Biochemist: The target is the ascorbate-specific PTS system EIIA component from Thermoprotei.

Target sequence: MACSYNEIWKAVEERIKVVEVVSDWKEAVILAGKLLQRDNCIEESYIEGMIKTCQELGPYIAIAPGLAIPHARPEEGAQKTCFSILVVRKGVNFGSHNDPVYIVVAFSSPDKKSHLKFLQVLAELFANKGEQIVNSLREAKNTYEALSILRELL

Starting minibinder: ESLIERIYRRVYRRLRGRLTPSQRKQFQKFMRHLVRYFEDLADDDDFDEEIADEIEKVFEIFLRIIISQ

Predicted structure:
Amino acid sequence: MACSYNEIWKAVEERIKVVEVVSDWKEAVILAGKLLQRDNCIEESYIEGMIKTCQELGPYIAIAPGLAIPHARPEEGAQKTCFSILVVRKGVNFGSHNDPVYIVVAFSSPDKKSHLKFLQVLAELFANKGEQIVNSLREAKNTYEALSILRELL
Amino acid sequence: ESLIERIYRRVYRRLRGRLTPSQRKQFQKFMRHLVRYFEDLADDDDFDEEIADEIEKVFEIFLRIIISQ
């Protein structure tokens, strides 16, 4: 594996947020993106890119039960290699067969090769532990609990 | 047909028999997005066989996520 789960933990530790509810999927994507933007990982244009990608995928946006991975192209505004996780405790509908979505994972990388590598690591994480991660994180009441859960699972 | 499309077809043919009709539709839509996304990488001067192998792994992993549903 190109990256360890510890590298994922380090990349996300500062950029995880738990909210009770969001108004719609666009708010969920924006909140996940703002965690990246806060740390200068992306420009605002990257958030717009993630929204466009979600709109293009339509009902197929959530690839696995409870999980969405909005992404955009690095040239749309990626500045640093970063991950963020938004937990929506009540879930949010993306219009997918896999709704409700409880976990929204966003990532950025300015290098196209690194971007691909992180997508691979993220995909492997959810292939191996995705159901466990979604089921555990959706019960977190705050960021502290979510970090504790991730620390135990990773 | 692009290199990325050939990689996609190779993975899909290998595993499509394990998908329901609904999962095939989900896979095709999502993976077509990724094919377009990766075609820009294929136009980069730094594209090589290592990057092609990583792309194949990504297609395979996402397919297995869909199958495991």

Structural biologist: All structures and outcomes here come from a prediction model, so real binding may differ.

Biochemist: The first trial changes the binder's lysine 29 to arginine and glutamate 50 to aspartate. Lys29 rests on the target's Tyr60, and Glu50 forms a salt bridge with its Lys113. What happens?

Structural biologist: The pair is predicted to be neutral and is not kept. Arg29 still reaches Tyr60, while the shorter Asp50 loses the bridge, which seems dispensable here.

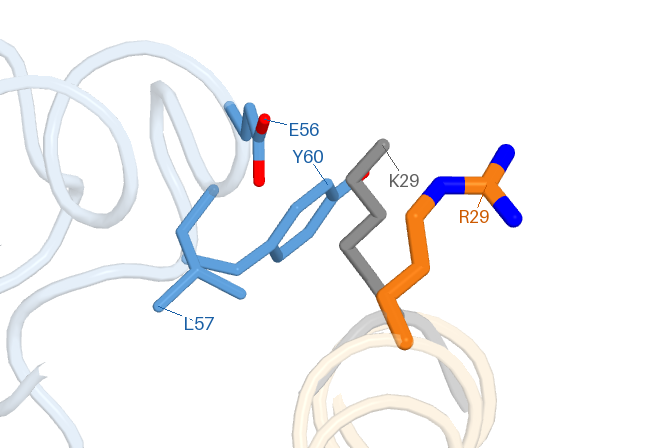
Lysine 29 to arginine near the target's Glu56, Leu57 and Tyr60, with the old side chain gray, the new one orange and target residues blue. These views use one predicted model apiece and draw its polar contacts as dashes; the text counts only contacts that most of the models share.

Biochemist: What about glutamine 26 to glutamate, tyrosine 37 to alanine and lysine 57 to leucine? On the target, Gln26 touches Tyr60 and the Ile63 backbone, Tyr37 meets Arg73, Pro74 and His115, and Lys57 meets Gln120.

Structural biologist: This ranks worse. The model cannot place the binder reliably, so no single replacement can be blamed.

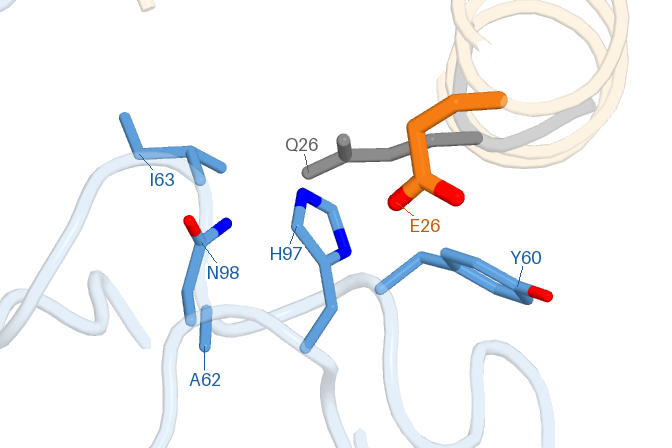
Glutamine 26 to glutamate, with the target's Tyr60, Ala62 and Ile63.

Biochemist: Take glutamate 54 to alanine, valine 58 to glutamate and glutamine 69 to alanine. The old residues contact the target's Leu116 and Gln120, Leu119 and Gln120, and Ile63 and Pro65, respectively.

Structural biologist: The result is inferior by the score, again without a dependable binding arrangement. A charge against the target's Leu119 may be costly, though two hydrogen-bonding side chains also go.

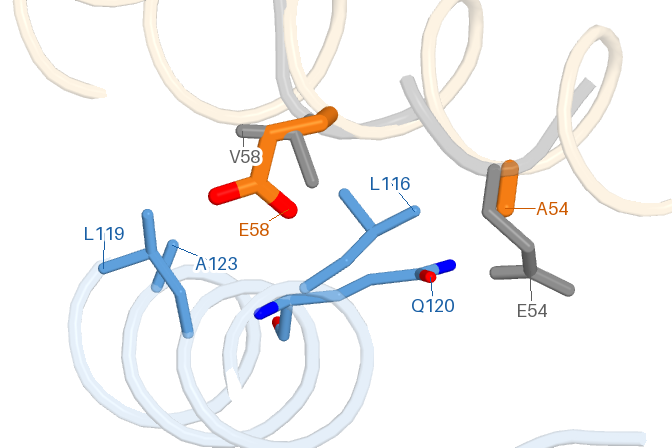
Valine 58 to glutamate and glutamate 54 to alanine, with the target's Leu116, Leu119 and Gln120.

Biochemist: And tyrosine 37 to aspartate, glutamate 54 to arginine and lysine 57 to arginine? Tyr37 hydrogen-bonds to the target's His115, and the other two touch its Gln120.

Structural biologist: That ranks far better and becomes the parent sequence. Asp37 pairs with the target's Arg73, and Arg57 with its Glu124. Arg54 lies along Leu116 and Lys117 and hydrogen-bonds to Gln120. Complementary charges probably help, but the credit is shared.

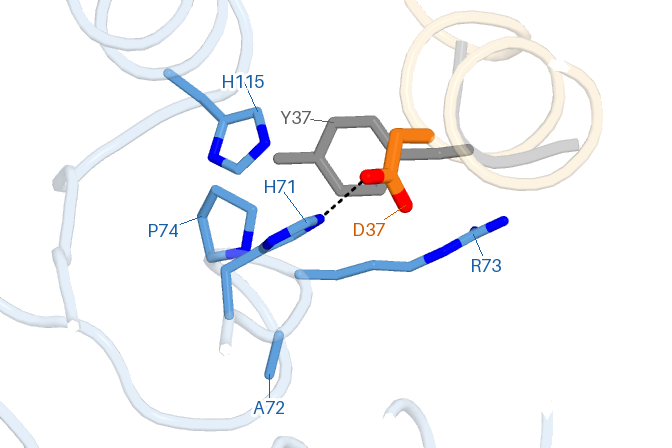
Tyrosine 37 to aspartate, with the target's His71, Arg73 and His115.

Biochemist: Next come alanine 42 to leucine and isoleucine 61 to alanine. Ala42, in a loop, has no stable target contact, while Ile61 sits against the target's Ala123 and Glu124.

Structural biologist: They are predicted to be beneficial, and both carry forward. Ala61 keeps the same neighbours, so a small side chain apparently suffices. Leu42 makes no lasting contact, leaving the gain largely unexplained.

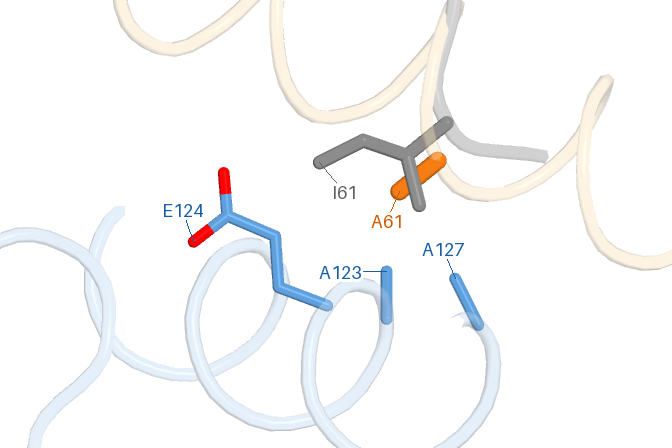
Isoleucine 61 to alanine, with the target's Ala123, Glu124 and Ala127.

Biochemist: How about glutamine 26 to arginine and valine 58 to isoleucine? Gln26 now touches the target's Tyr60 and Ala62 backbone, and Val58 its Leu119 and Gln120.

Structural biologist: Superior by the score, this is the new parent sequence. Arg26 moves to the target's His97, Ile58 adds Leu116, and the binder's Leu42 settles on Lys112 and Leu116. Fuller nonpolar packing may contribute.

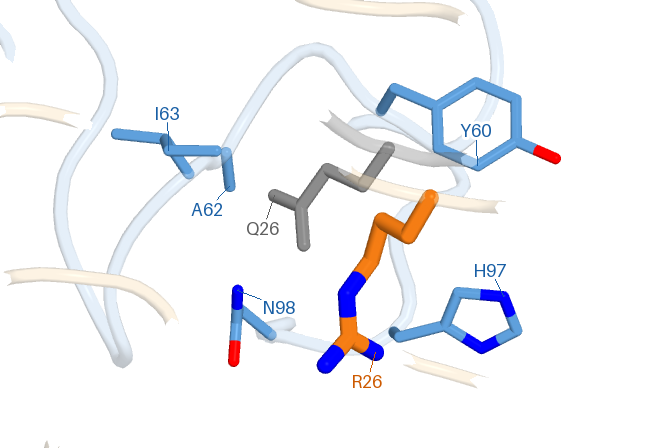
Glutamine 26 to arginine, with the target's Tyr60, Ala62 and His97.

Biochemist: Suppose we make arginine 26 to glutamine, isoleucine 58 to valine and phenylalanine 38 to tryptophan. Arg26 meets the target's His97, and the other two cover its Leu116 and Leu119.

Structural biologist: The design ranks worse. Trp38 hydrogen-bonds to the target's His115, but the binder's Val58 and Leu42 leave Leu116. Undoing the previous gain could be reason enough, so tryptophan's own effect is unclear.

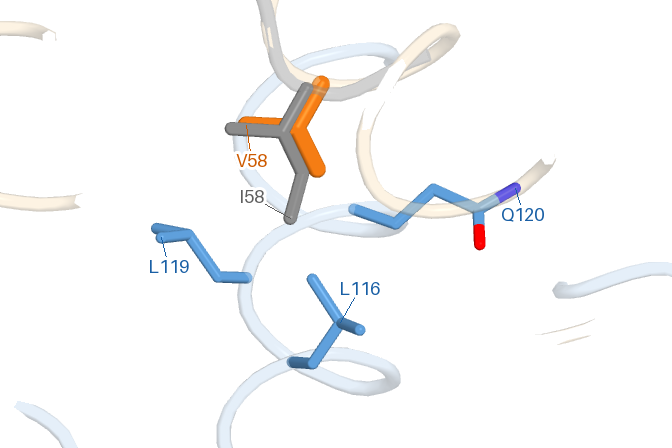
Isoleucine 58 to valine, with the target's Leu116, Leu119 and Gln120.

Biochemist: What of leucine 41 to serine and arginine 54 to leucine? Leu41 nestles among the target's Pro74, Lys112, His115 and Leu116, and Arg54 hydrogen-bonds to its Gln120.

Structural biologist: These are predicted to be deleterious. Ser41 retains only Lys112, probably being too small and polar for that site. Leu54 still packs but cannot supply the hydrogen bond.

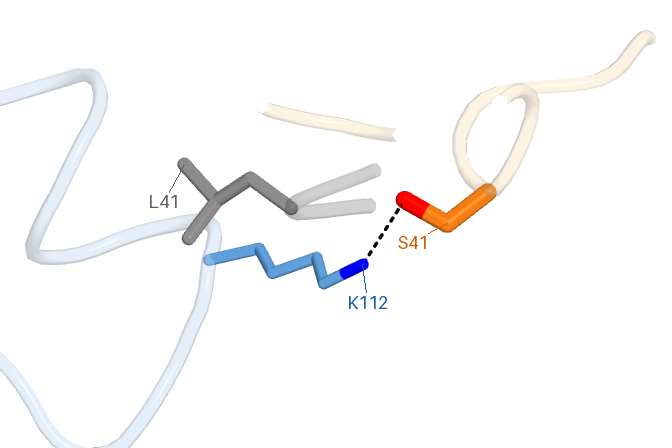
Leucine 41 to serine beside the target's Lys112, with the old binder overlaid on the new pose.

Biochemist: And leucine 41 to isoleucine with leucine 42 to glutamine? Both leucines touch the target's Lys112 and Leu116.

Structural biologist: That also ranks worse. Ile41 keeps those partners but loses Pro74 and His115, and Gln42 disengages. The binder's Asp46 and Asp48 lose salt bridges to the target's Lys112 and Lys113. Both shape and nonpolar character may matter here.

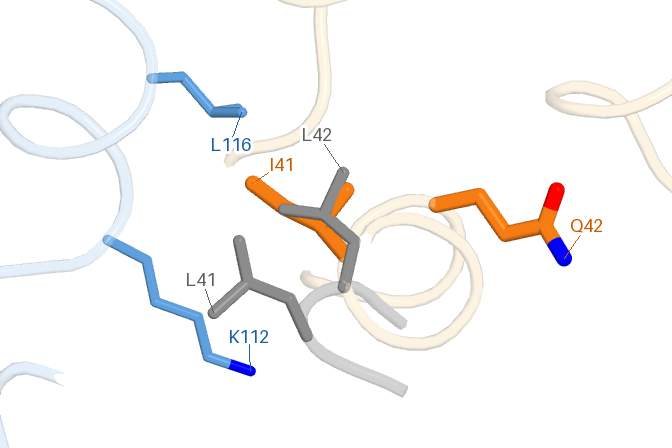
Leucine 41 to isoleucine and leucine 42 to glutamine near the target's Lys112 and Leu116, with the old binder overlaid on the new pose.

Biochemist: Consider aspartate 43 to proline and isoleucine 66 to glycine. Asp43 only grazes the target's Lys112, and Ile66 has no persistent partner on the target.

Structural biologist: The outcome is far inferior by the score. Pro43 touches the target's Lys113, but the binder's Leu41 and Leu42 lose packing on Lys112. Proline may distort the loop, and glycine may weaken the third helix.

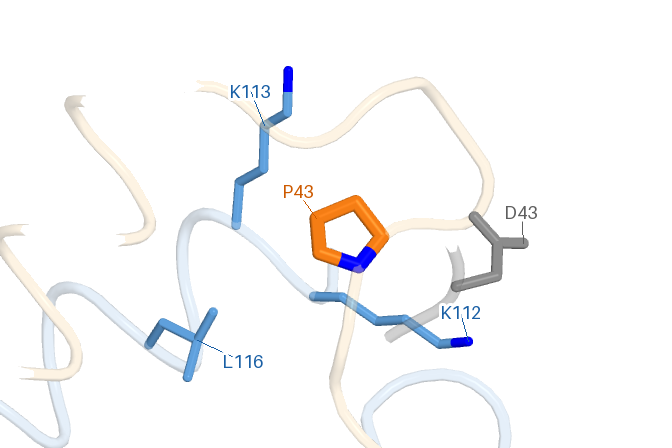
Aspartate 43 to proline near the target's Lys112, Lys113 and Leu116, with the old binder overlaid on the new pose.

Biochemist: Now lysine 25 to isoleucine, arginine 64 to threonine and glutamine 69 to methionine. Lys25 has no regular contact, Arg64 brushes the target's Ala127 and Asn128, and Gln69 meets its Ile63 backbone and Pro65.

Structural biologist: The ranking hardly moves, so the parent sequence stays. Ile25 remains unengaged, Thr64 touches the target's Ala127, and Met69 finds its Ala64, Gly130 and Glu131. This edge of the interface seems tolerant.

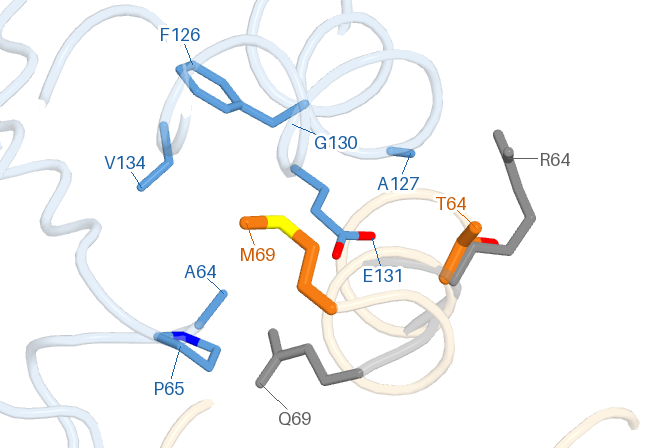
Glutamine 69 to methionine and arginine 64 to threonine near the target's Ala64, Ala127 and Glu131, with the old binder overlaid on the new pose.

Biochemist: What follows from phenylalanine 38 to tyrosine and isoleucine 58 to valine? Both old residues lie against the target's Leu116 and Leu119.

Structural biologist: The predicted effect is neutral, and neither is kept. Tyr38 holds those contacts and hydrogen-bonds to the target's His115, perhaps offsetting the Leu116 packing lost by the binder's Val58 and Leu42.

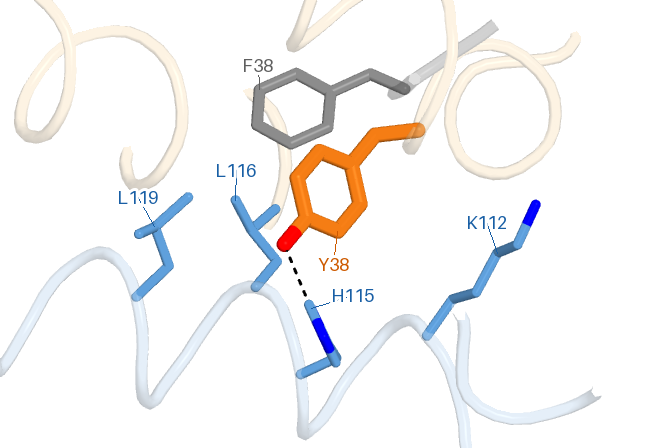
Phenylalanine 38 to tyrosine, with the target's His115, Leu116 and Leu119.

Biochemist: Take leucine 42 to tyrosine, isoleucine 58 to glutamine and glutamine 69 to tryptophan. Leu42 and Ile58 share the target's Leu116, while Gln69 sits by its Pro65.

Structural biologist: This ranks far worse, with no trustworthy placement of the binder. As with glutamate, a polar residue at 58 may suit the target's leucines poorly, but either new aromatic could be responsible.

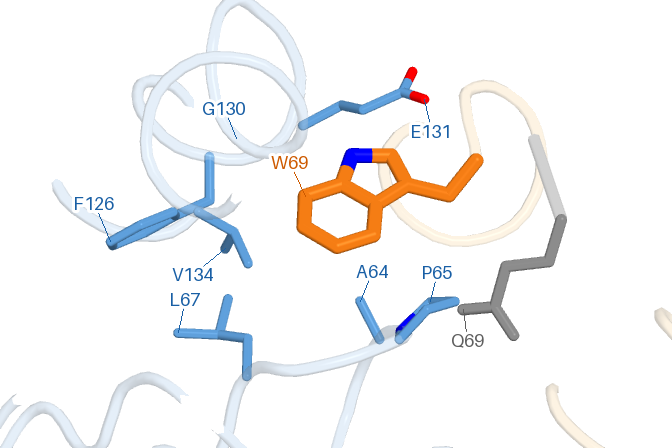
Glutamine 69 to tryptophan, with the target's Ala64, Pro65 and Phe126.

Biochemist: How do phenylalanine 30 to tryptophan, arginine 36 to serine and arginine 54 to lysine fare? Phe30 touches the target's Leu57 and Ile63, Arg36 pairs with its Glu56, and Arg54 hydrogen-bonds to its Gln120.

Structural biologist: They are predicted to be strongly deleterious. Trp30 adds the target's Ile61, His71 and Tyr60 backbone, and Ser36 hydrogen-bonds to its Arg73. However, Lys54 loses its hydrogen bond, and the bridges from the binder's Asp46 and Asp48 disappear. The bulkier ring may shift the binder.

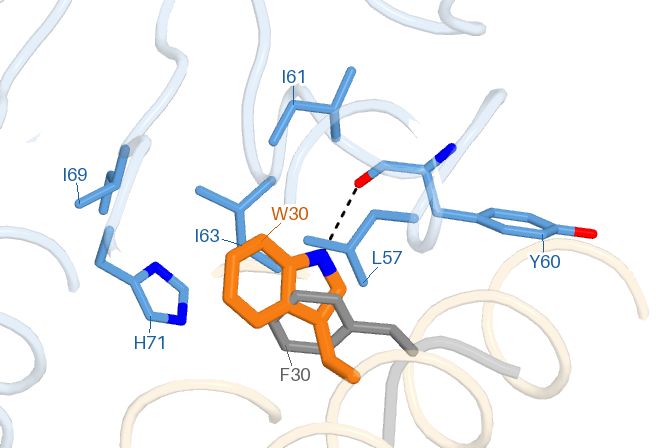
Phenylalanine 30 to tryptophan, with the target's Leu57, Tyr60, Ile63 and His71.

Biochemist: And aspartate 46 to glutamate with arginine 57 to tryptophan? They form salt bridges with the target's Lys112 and Glu124, respectively.

Structural biologist: The pair ranks far worse. Glu46 preserves its bridge, whereas Trp57 lies on Gln120 and Glu124 without a complementary charge. That makes tryptophan the likelier cause, though it is not tested alone.

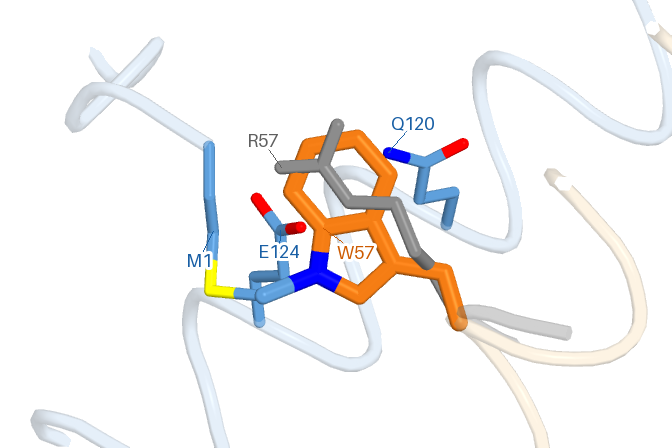
Arginine 57 to tryptophan, with the target's Gln120 and Glu124.

Biochemist: Next are alanine 61 to leucine and isoleucine 65 to threonine. Ala61 faces the target's Ala123 and Glu124, and Ile65 covers its Ile63, Ala64, Phe126 and Ala127.

Structural biologist: This is inferior by the score. Leu61 gains no partners, and Thr65 retains only Ile63, probably leaving a hydrophobic patch poorly covered.

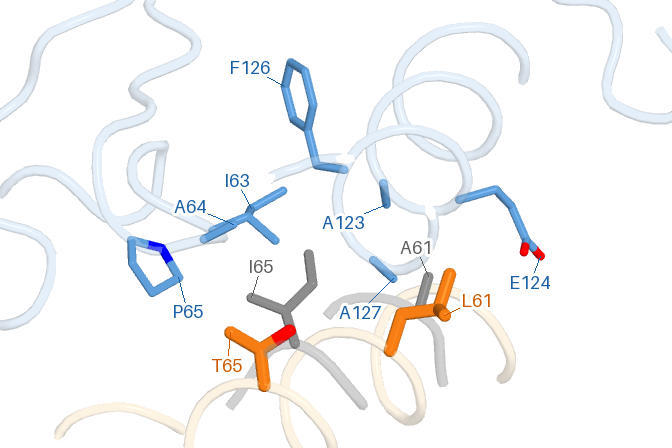
Isoleucine 65 to threonine and alanine 61 to leucine, with the target's Ile63, Ala123 and Phe126.

Biochemist: What about isoleucine 65 to glutamate and isoleucine 66 to leucine? Ile65 occupies that same patch, while Ile66 has no steady partner there.

Structural biologist: The prediction is deleterious. Leu66 stays unengaged, and Glu65 loses the target's Phe126 while bringing charge to a nonpolar surface. Both trials suggest that 65 should stay hydrophobic.

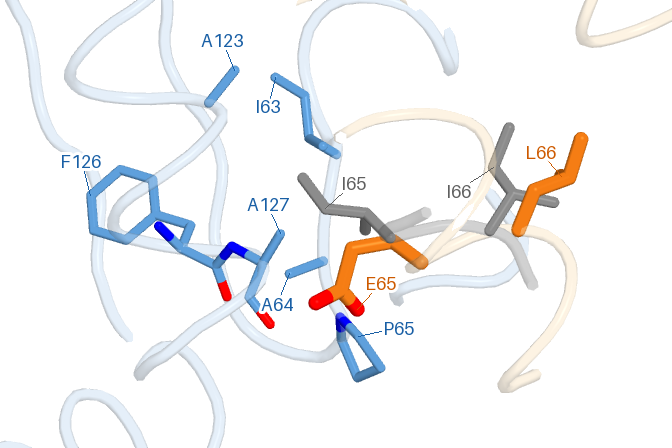
Isoleucine 65 to glutamate and isoleucine 66 to leucine, with the target's Ile63, Phe126 and Ala127.

Biochemist: Consider phenylalanine 30 to glutamine, histidine 33 to glycine and isoleucine 67 to leucine. Phe30 and His33 lean on the target's Leu57, Phe30 also meets its Ile63, and Ile67 has no stable contact.

Structural biologist: This ranks better and becomes the parent sequence. Gln30 hydrogen-bonds to the target's backbone at Tyr60 and Ala62. Gly33 makes little contact and Leu67 none that lasts, but the binder's Leu34 and Asp37 now engage Tyr60. Smaller side chains may make room for that tyrosine.

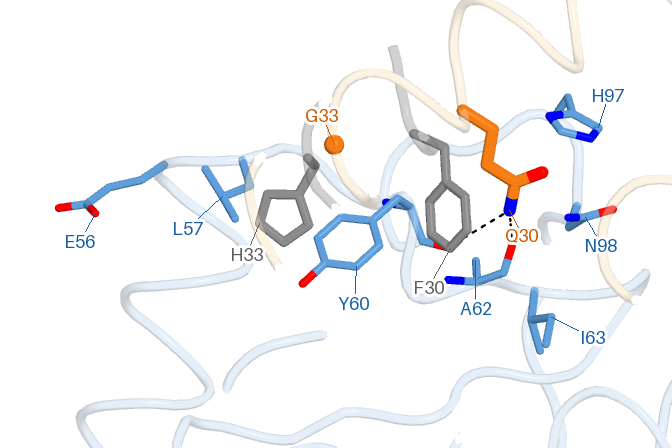
Phenylalanine 30 to glutamine and histidine 33 to glycine, with the target's Leu57, Tyr60 and Ala62.

Biochemist: And leucine 19 to methionine, leucine 34 to alanine and aspartate 40 to leucine? Leu19 has no regular target contact, Leu34 touches the target's Tyr60, and Asp40 skims its Leu57 and Arg73.

Structural biologist: They rank about the same and are not kept. Met19 stays unengaged, Ala34 still reaches Tyr60, and Leu40 meets the target's Glu56. These positions appear permissive.

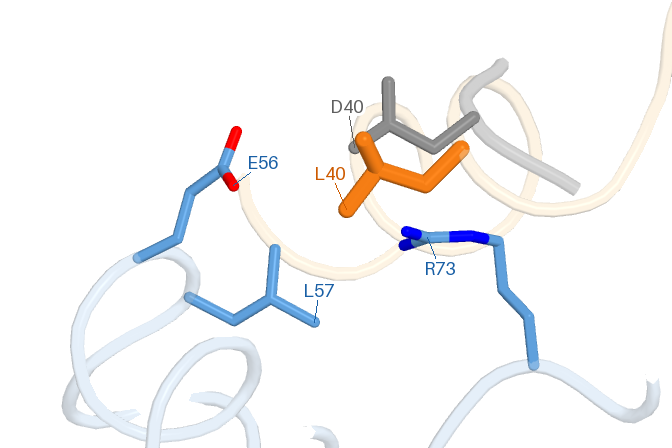
Aspartate 40 to leucine, with the target's Glu56, Leu57 and Arg73.

Biochemist: Which design is best overall?

Structural biologist: The parent sequence that introduces Gln30, Gly33 and Leu67. It ranks far better than the start, with a confidently predicted interface.

Final sequence: ESLIERIYRRVYRRLRGRLTPSQRKRFQKQMRGLVRDFEDLLDDDDFDEEIADRIERIFEAFLRIILSQ

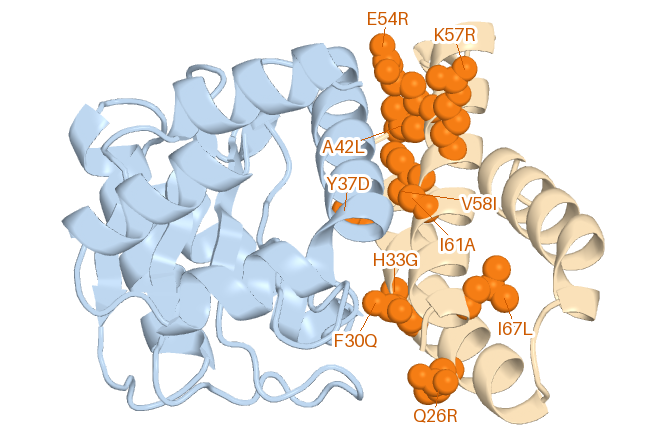
The whole final complex, with the target pale blue, the binder pale orange and side chains that differ from the start as orange spheres.

Biochemist: What does this target want from a binder?

Structural biologist: The predictions favor a nonpolar centre, with the binder's Phe38, Leu41, Leu42 and Ile58 around the target's Leu116 and Leu119, and its Phe62 and Ile65 on the patch around the target's Ile63. Alanine suffices at binder position 61.

Around that centre, they favor acidic binder residues at 46 and 48 facing the target's Lys112 and Lys113, and arginines at 54 and 57 near its Gln120. Beside the target's Tyr60, they favor the binder's Gln30 and Asp37 for hydrogen bonds, with little bulk at 33, while Arg26 reaches the target's His97.

They disfavor designs with polar residues at binder positions 41, 42, 58 or 65, tryptophan at 30 or 57, or proline at 43 together with glycine at 66. Every trial combines replacements, so these preferences remain inferences.